# Fitting a minibinder to a trehalase-like domain

The binder covers a stretch of β-strands and adjoining loops, where charged side chains sit among nonpolar ones. This surface belongs to a trehalase-like N-terminal domain-containing protein from a Verrucomicrobiota bacterium, and the sequence shown may be just one domain of it.

Target: MNHLNYPPIENHGVIGNLQTVALVSTDGAIDFMCFPSFDSPSVFAALLDGEKGGRFQIAPLIAEARQKQLYLPDSNILLTRFLSADGVAEICDFMPVEPPWPGPCLLRQVKAIRGDLHFRLVCAPRFDYARATHSVESKKNEVVFRSAGPDRLALRLASSVPL

Starting binder, 67 residues: MSEKYKGSDGDFYLLEDVKEEDAQKIIKYLKENGKEADIHVAKAPNGKWDFLTDDEELFEEIEKLLN

The two are predicted to dock like this:
């Protein structure tokens, strides 16, 4: 890691709900989020500490893609778009604020707009600002991360495809 | 700015950084002609709009609106 290799804030889009926010880098990574609320410890903080902080990245396996962040019209739905001659990918991120959502959650939709594209997913939360250890419990379409620290936080990743 | 990309699945067309006034002309056209589902529309934080489609005829139509 380069000690000056903090991603610039201008290379991040913002999503949120009424309780918290997340920062999404142009490379498809959530690298800052306190969860479930802004006064909770972070679960992703690679923005502040690239070595010890957690991140949640989804990105297409495309060489030399140009990235751009946009919003769907009249919305807080963030698009992280990867453009290349081999295809177009978008990661659509938002936090639902209205029913019927059962609680605080973040949704990441993976779209291959053009081309047959492969994506890489890395979900590596860190609890209590990376001070706590955690357990990982995996099923076909679900992973649960449970902090062993005093925060007593659990994070559930559910997916429409096998993890 | 308009760009044509040659992809493995065929060509696609991008109209980038369209100012609000022009974007509203395109959006109105898309609604009036039932073409909203044929094009990806998004807005950057700087207030400019992007339009992305694989429909060459539609792309030519929206470019004509800006002349």

All structures and outcomes here are computed predictions, not assay measurements. Each step makes one or two substitutions in the parent, the best binder so far, and is compared with it.

## 1. E16K and D50G

What happens when acids in the binder's second and fourth strands become lysine and glycine? The variant comes out far behind in the prediction, with no reliable placement on the target. In the parent, E16 forms salt bridges with target R66 and K68, while D50 pairs with K68 and rests against L70. Removing both acids and bringing in a positive charge probably spoils the match with this basic patch.

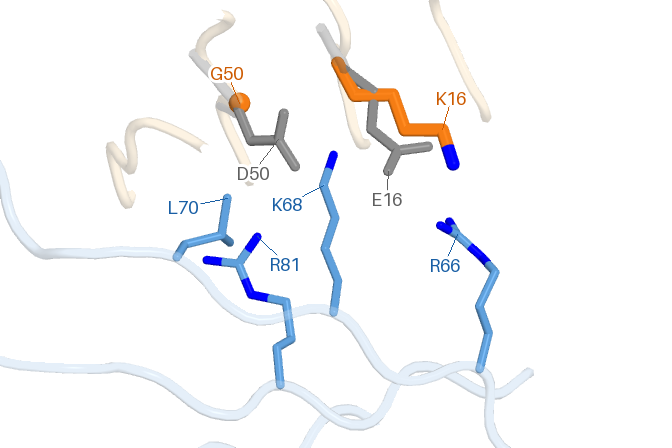
E16K and D50G overlaid on the parent's pose near target R66, K68 and L70, with old side chains gray, new ones orange and target residues blue. Each close-up shows one of several predicted models, with close polar atoms joined by dashes; some don't hold up in repeat predictions, and the text doesn't count them.

## 2. Y5W

How does tryptophan fare in place of tyrosine in the first strand? The calculation favors it, and it joins the parent. Y5 hydrogen-bonds to target R66, whereas W5 lies against L83 and S84. Covering nonpolar surface seems worth more here than the hydrogen bond.

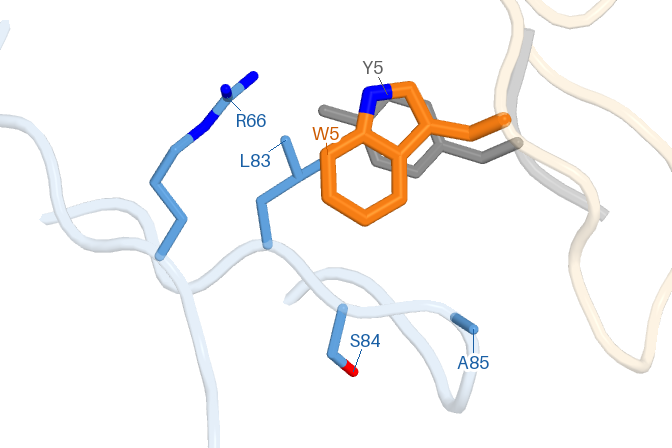
Y5W beside target R66, L83 and S84.

## 3. K6L and F12V

What about leucine in the first strand and valine in the second? This pair is disfavored by the calculation. Residue 6 only grazes target A85 either way, but F12 spans target L83, V88 and R114, and valine reaches only R114. Binder H40 also loses target I113. The smaller side chain at 12 is the likelier cause, and new contacts from binder L14 and D50 do not compensate.

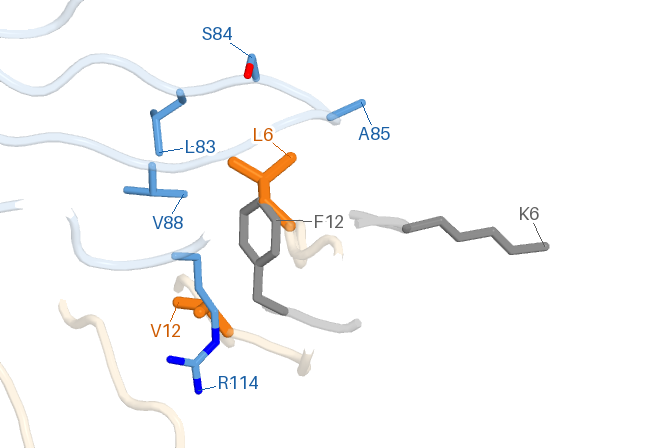
F12V and K6L near target L83, A85, V88 and R114.

## 4. D9Y

Does it matter if a loop aspartate becomes tyrosine? The prediction is about level, so the parent keeps D9. Both residues hydrogen-bond to target R114 through the backbone. Tyrosine trades a hydrogen bond to the backbone of target G115 for packing against it, and binder S8 gains a bond to target D86, apparently an even exchange.

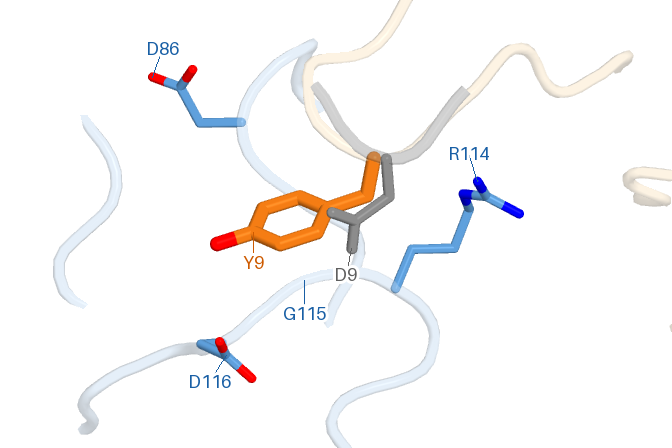
D9Y beside target R114 and G115.

## 5. W5F and E16Q

What follows from a smaller ring at 5 and an amide at 16? The design falls far behind in the prediction. F5 still meets target L83 but no longer S84. Q16 merely brushes target R66 and K68, where glutamate makes two salt bridges. Glutamine has much the same shape, which points to the missing charge, though the two substitutions are not separated here.

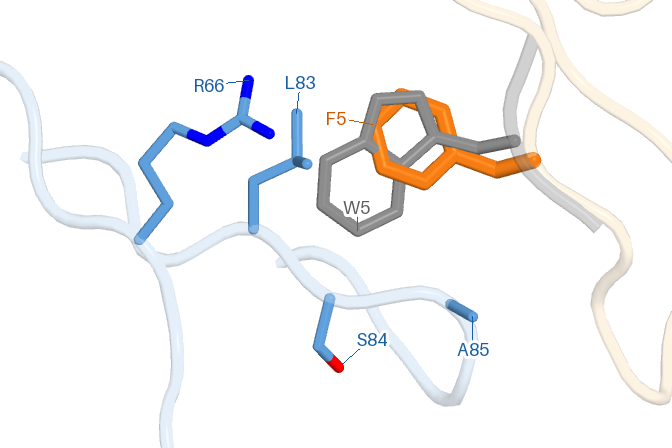
W5F beside target R66, L83 and S84.

## 6. W5F and I26V

And if W5F is paired with valine in the first helix? This version comes out ahead in the prediction, and both substitutions carry forward. F5 again rests on target L83, and binder F12 gains target A85, as it also does in step 5. Residue 26 has no lasting target contact before or after. The contacts cannot apportion the gain, but the contrast strengthens the suspicion against E16Q.

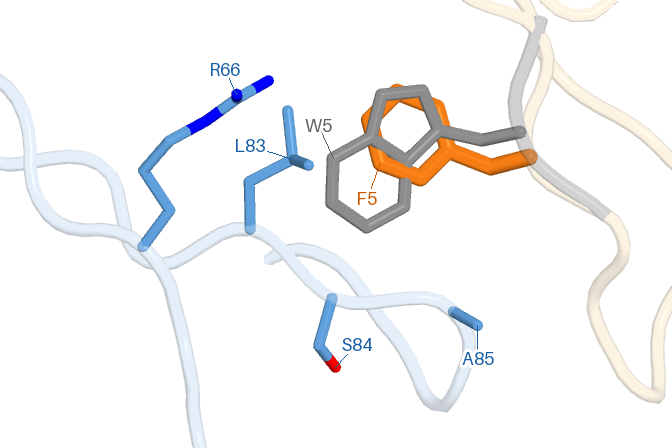
W5F near target L83, S84 and A85.

## 7. D9R and K43M

How do arginine in the loop and methionine in the third strand perform? The calculation strongly disfavors them. R9 touches target G115 and forms a salt bridge with D116, but gives up the hydrogen bonds to R114 and G115. Binder F12 also loses target A85. M43 preserves the backbone pairing with target Y71, so suspicion falls on the loop, whose new salt bridge may come at the cost of its fit.

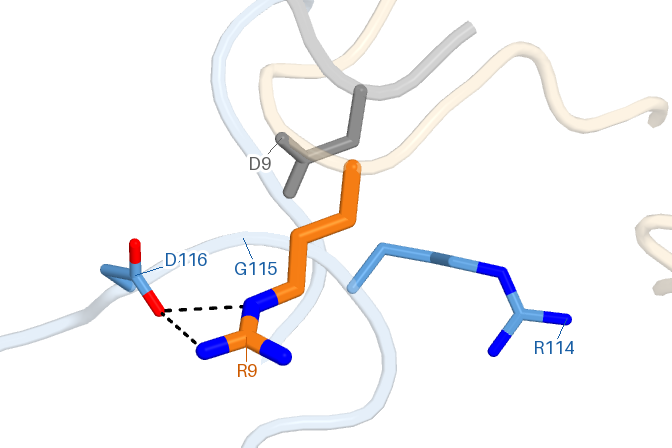
D9R beside target R114, G115 and D116.

## 8. F5Y and D50R

What if position 5 returns to tyrosine while D50 becomes arginine? The result is far behind, and the prediction finds no convincing bound arrangement. In the parent, F5 contacts target L83 and D50 pairs with target K68. The starting design binds in the model with Y5, so repulsion between R50 and K68 is the more plausible explanation.

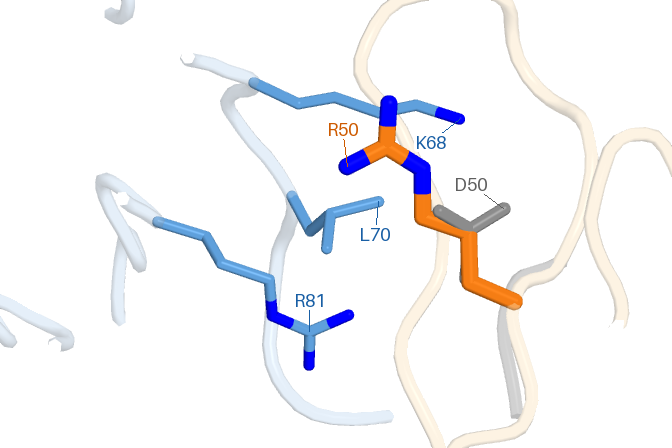
D50R overlaid on the parent's pose near target K68, L70 and R81.

## 9. F12Y

What does one added hydroxyl do in the second strand? It puts the design behind in the prediction. Y12 keeps target V88 and R114 and hydrogen-bonds to the backbone of S84 and G87. However, it no longer packs against A85, and binder F5 loses target L83. Accommodating the polar tip seems to disturb the nonpolar fit of both rings.

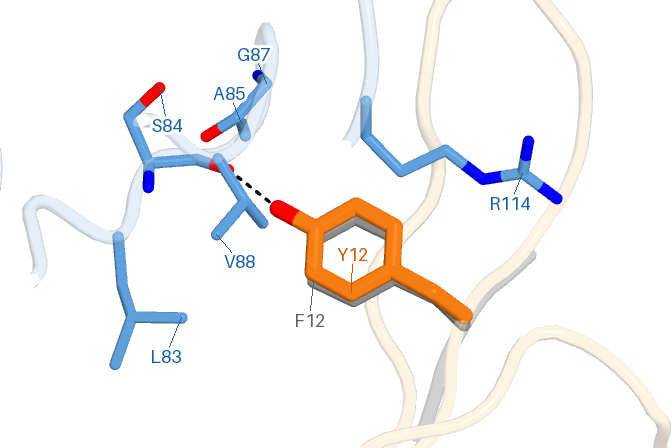
F12Y among target S84, A85, G87, V88 and R114.

## 10. L14D

How is an extra acid in the second strand received? The calculation disfavors it. L14 only skims target R66, R81 and L83, while D14 makes a salt bridge with R66. Meanwhile, binder F12 loses target A85. Aspartate is a poor strand former and costly to shield from water, which may outweigh a bridge to an arginine that already has partners.

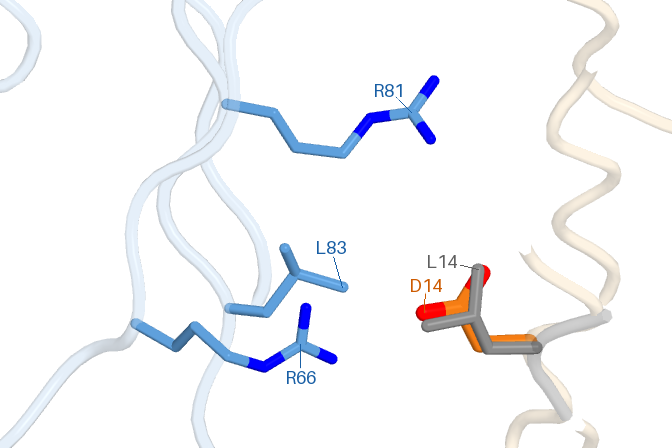
L14D near target R66, R81 and L83.

## 11. D9E and L52R

What comes of a longer acid in the loop and arginine in the fourth strand? The pair comes out behind in the prediction. E9 loses the hydrogen bonds to target R114 and G115. R52 replaces a lightly touching leucine, pairing with target E90 and contacting I113, but also sitting near positive R81. Neighboring contacts rearrange, with binder H40 losing I113. Either the altered loop or the charge repulsion could be responsible.

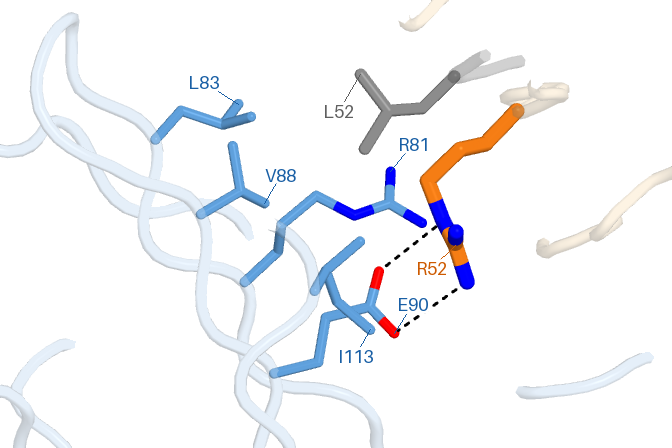
L52R near target R81, E90 and I113.

## 12. V41A and A42P

How does the third strand respond to alanine followed by proline? The variant is heavily disfavored by the calculation, and the binder shifts on the target. Residue 41 exchanges packing on target P73 for a backbone bond with Y71, and P42 barely reaches L70, on which alanine rests. Binder D9, F12 and H40 each lose a contact too. Proline lacks a backbone NH and tends to distort strands, making it the likelier source of the shift.

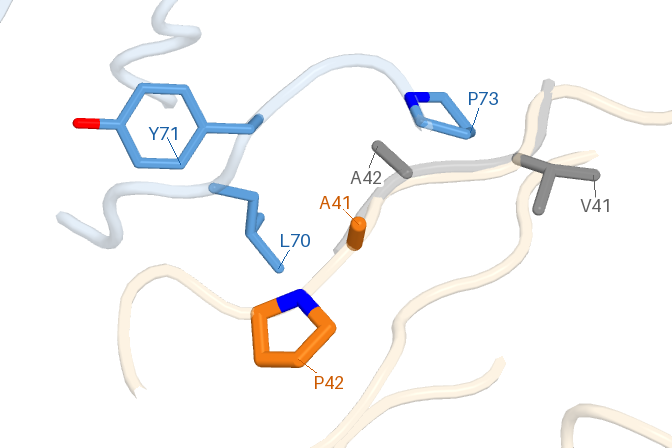
V41A and A42P near target L70, Y71 and P73, with the parent overlaid on the new pose.

## 13. L14R and A44W

What happens with larger side chains in the second and third strands? The design lands far behind in the prediction, without a dependable pose. Both original residues touch the target only lightly, L14 near R66, R81 and L83, and A44 near K68, Q69 and L70. Arginine would face like charges, and tryptophan may not fit, so either could be at fault.

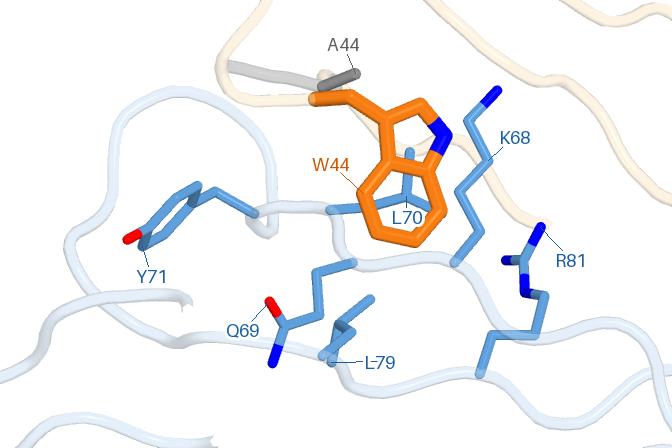
A44W overlaid on the parent's pose near target K68, Q69 and L70.

## 14. K6N and K43V

What if two strand lysines become asparagine and valine? The calculation favors the pair, and both enter the parent. N6 still only grazes target A85, and V43 keeps the backbone bond with target Y71. The gains appear elsewhere, as binder F5 reaches A85 and S8 hydrogen-bonds to target D86. Valine suits strands, and shedding positive charge may suit this basic surface, but neither substitution can be credited alone.

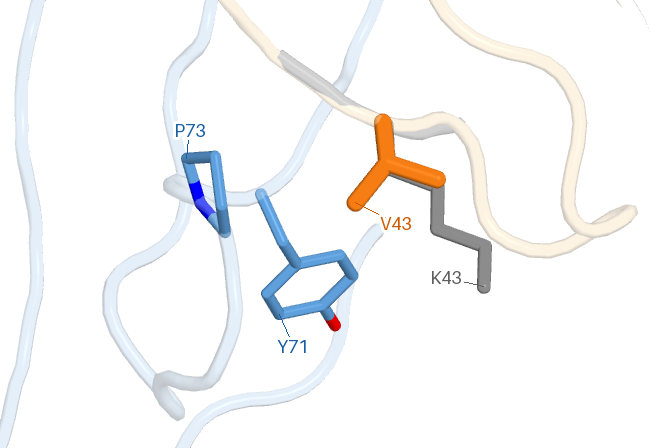
K43V beside target Y71 and P73.

## 15. S8R and D9H

Where do arginine and histidine in the loop leave the design? The prediction is essentially unchanged, and the parent stays. R8 keeps the backbone bond to target D86 and swaps serine's other hydrogen bond for a salt bridge and packing. H9 retains the backbone bond to target R114 and touches G115, but binder G10 loses its own bond to R114. Gains and losses seem to cancel.

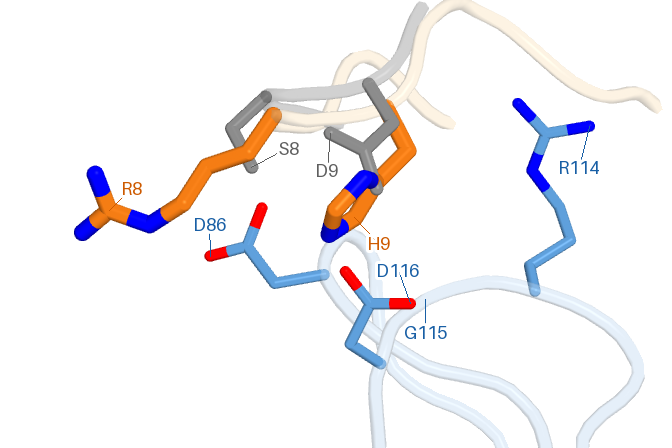
S8R and D9H near target D86, R114 and G115.

## 16. A42G

What difference does removing a methyl group from the third strand make? The calculation has no clear preference, so alanine remains. G42 largely loses the packing on target L70, while binder V41 and L52 pick up target P73 and R81. These neighbors may make up for a small contact.

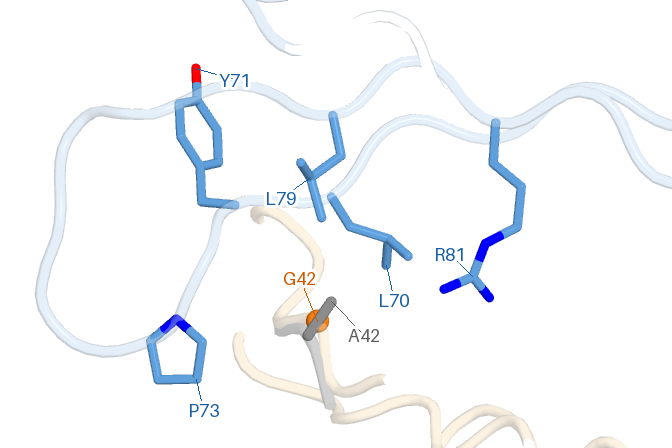
A42G near target L70, Y71 and P73.

## 17. W49L

How does leucine compare with tryptophan in the fourth strand? It comes out far behind in the prediction. W49 packs against target P73, whereas L49 makes no sustained target contact. A broad aromatic face suits a proline ring, and leucine apparently lacks the reach. New contacts from binder V41 to P73 and H40 to target E90 do not restore the loss.

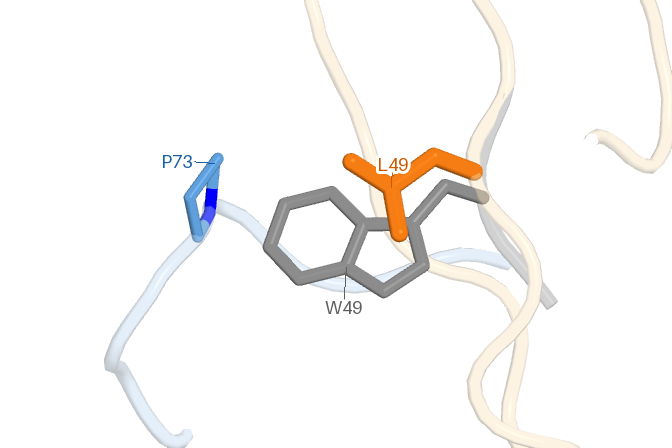
W49L beside target P73.

## 18. E3Y and A44L

What do tyrosine in the first strand and leucine in the third bring? Together they are strongly disfavored by the calculation. E3's salt bridge with target R66 disappears, and Y3 finds no steady partner. L44 packs against target K68 and L70, and binder D50 gains a bridge to target R81, but binder S8 loses its bonds to target D86. The missing acid, crowding at 44, or both could explain the drop.

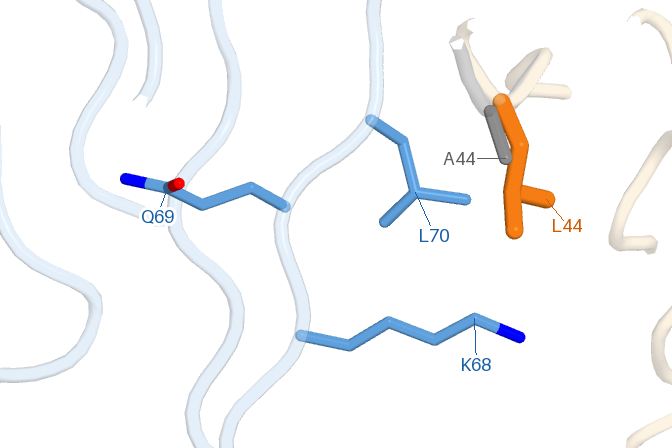
A44L beside target K68, Q69 and L70.

## What the predictions favor on this target

The best design is the parent from step 14, carrying Y5F, K6N, I26V and K43V. It comes out far ahead of the start in the prediction, and its interface is modelled with confidence.

Final binder: MSEKFNGSDGDFYLLEDVKEEDAQKVIKYLKENGKEADIHVAVAPNGKWDFLTDDEELFEEIEKLLN

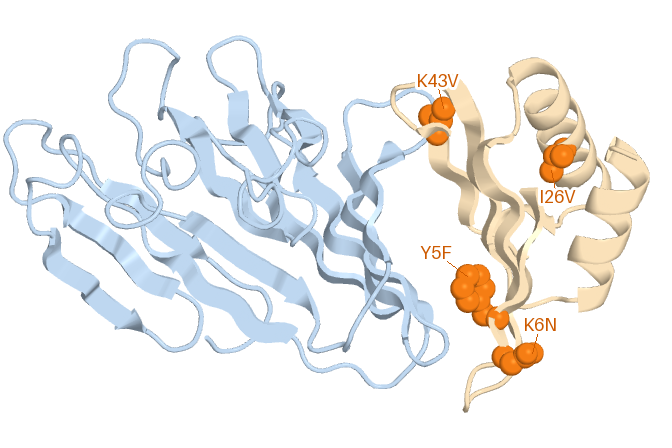
The final complex, with the target pale blue, the binder pale orange and side chains that differ from the start as orange spheres.

The predictions favor acids facing the target's basic residues: binder E3 and E16 against R66, E16, D17 and D50 against K68, and D54 against R114. Every variant that removes the acid at 3, 16 or 50 falls far behind, although each carries a second substitution.

They also favor aromatic rings at three binder positions. F5 covers target R66, L83 and A85, F12 spans L83, A85, V88 and R114, and W49 meets P73. Tyrosine at 5 or 12 and leucine at 49 fare less well than the alternatives above.

Backbone hydrogen bonds complete the interface, linking binder V43 to target Y71, S8 to D86, and D9 and G10 to R114. Position 9 tolerates tyrosine or histidine, both of which preserve its bond, and position 42 accepts alanine or glycine.

The paired substitutions suggest avoiding proline at 42, bulk at 44 and positive charges facing target R66, K68 or R81. A new salt bridge alone is no guarantee of better predicted binding, as L14D shows. The calculation prefers designs that keep the existing charge pairs, ring packing and backbone bonds together.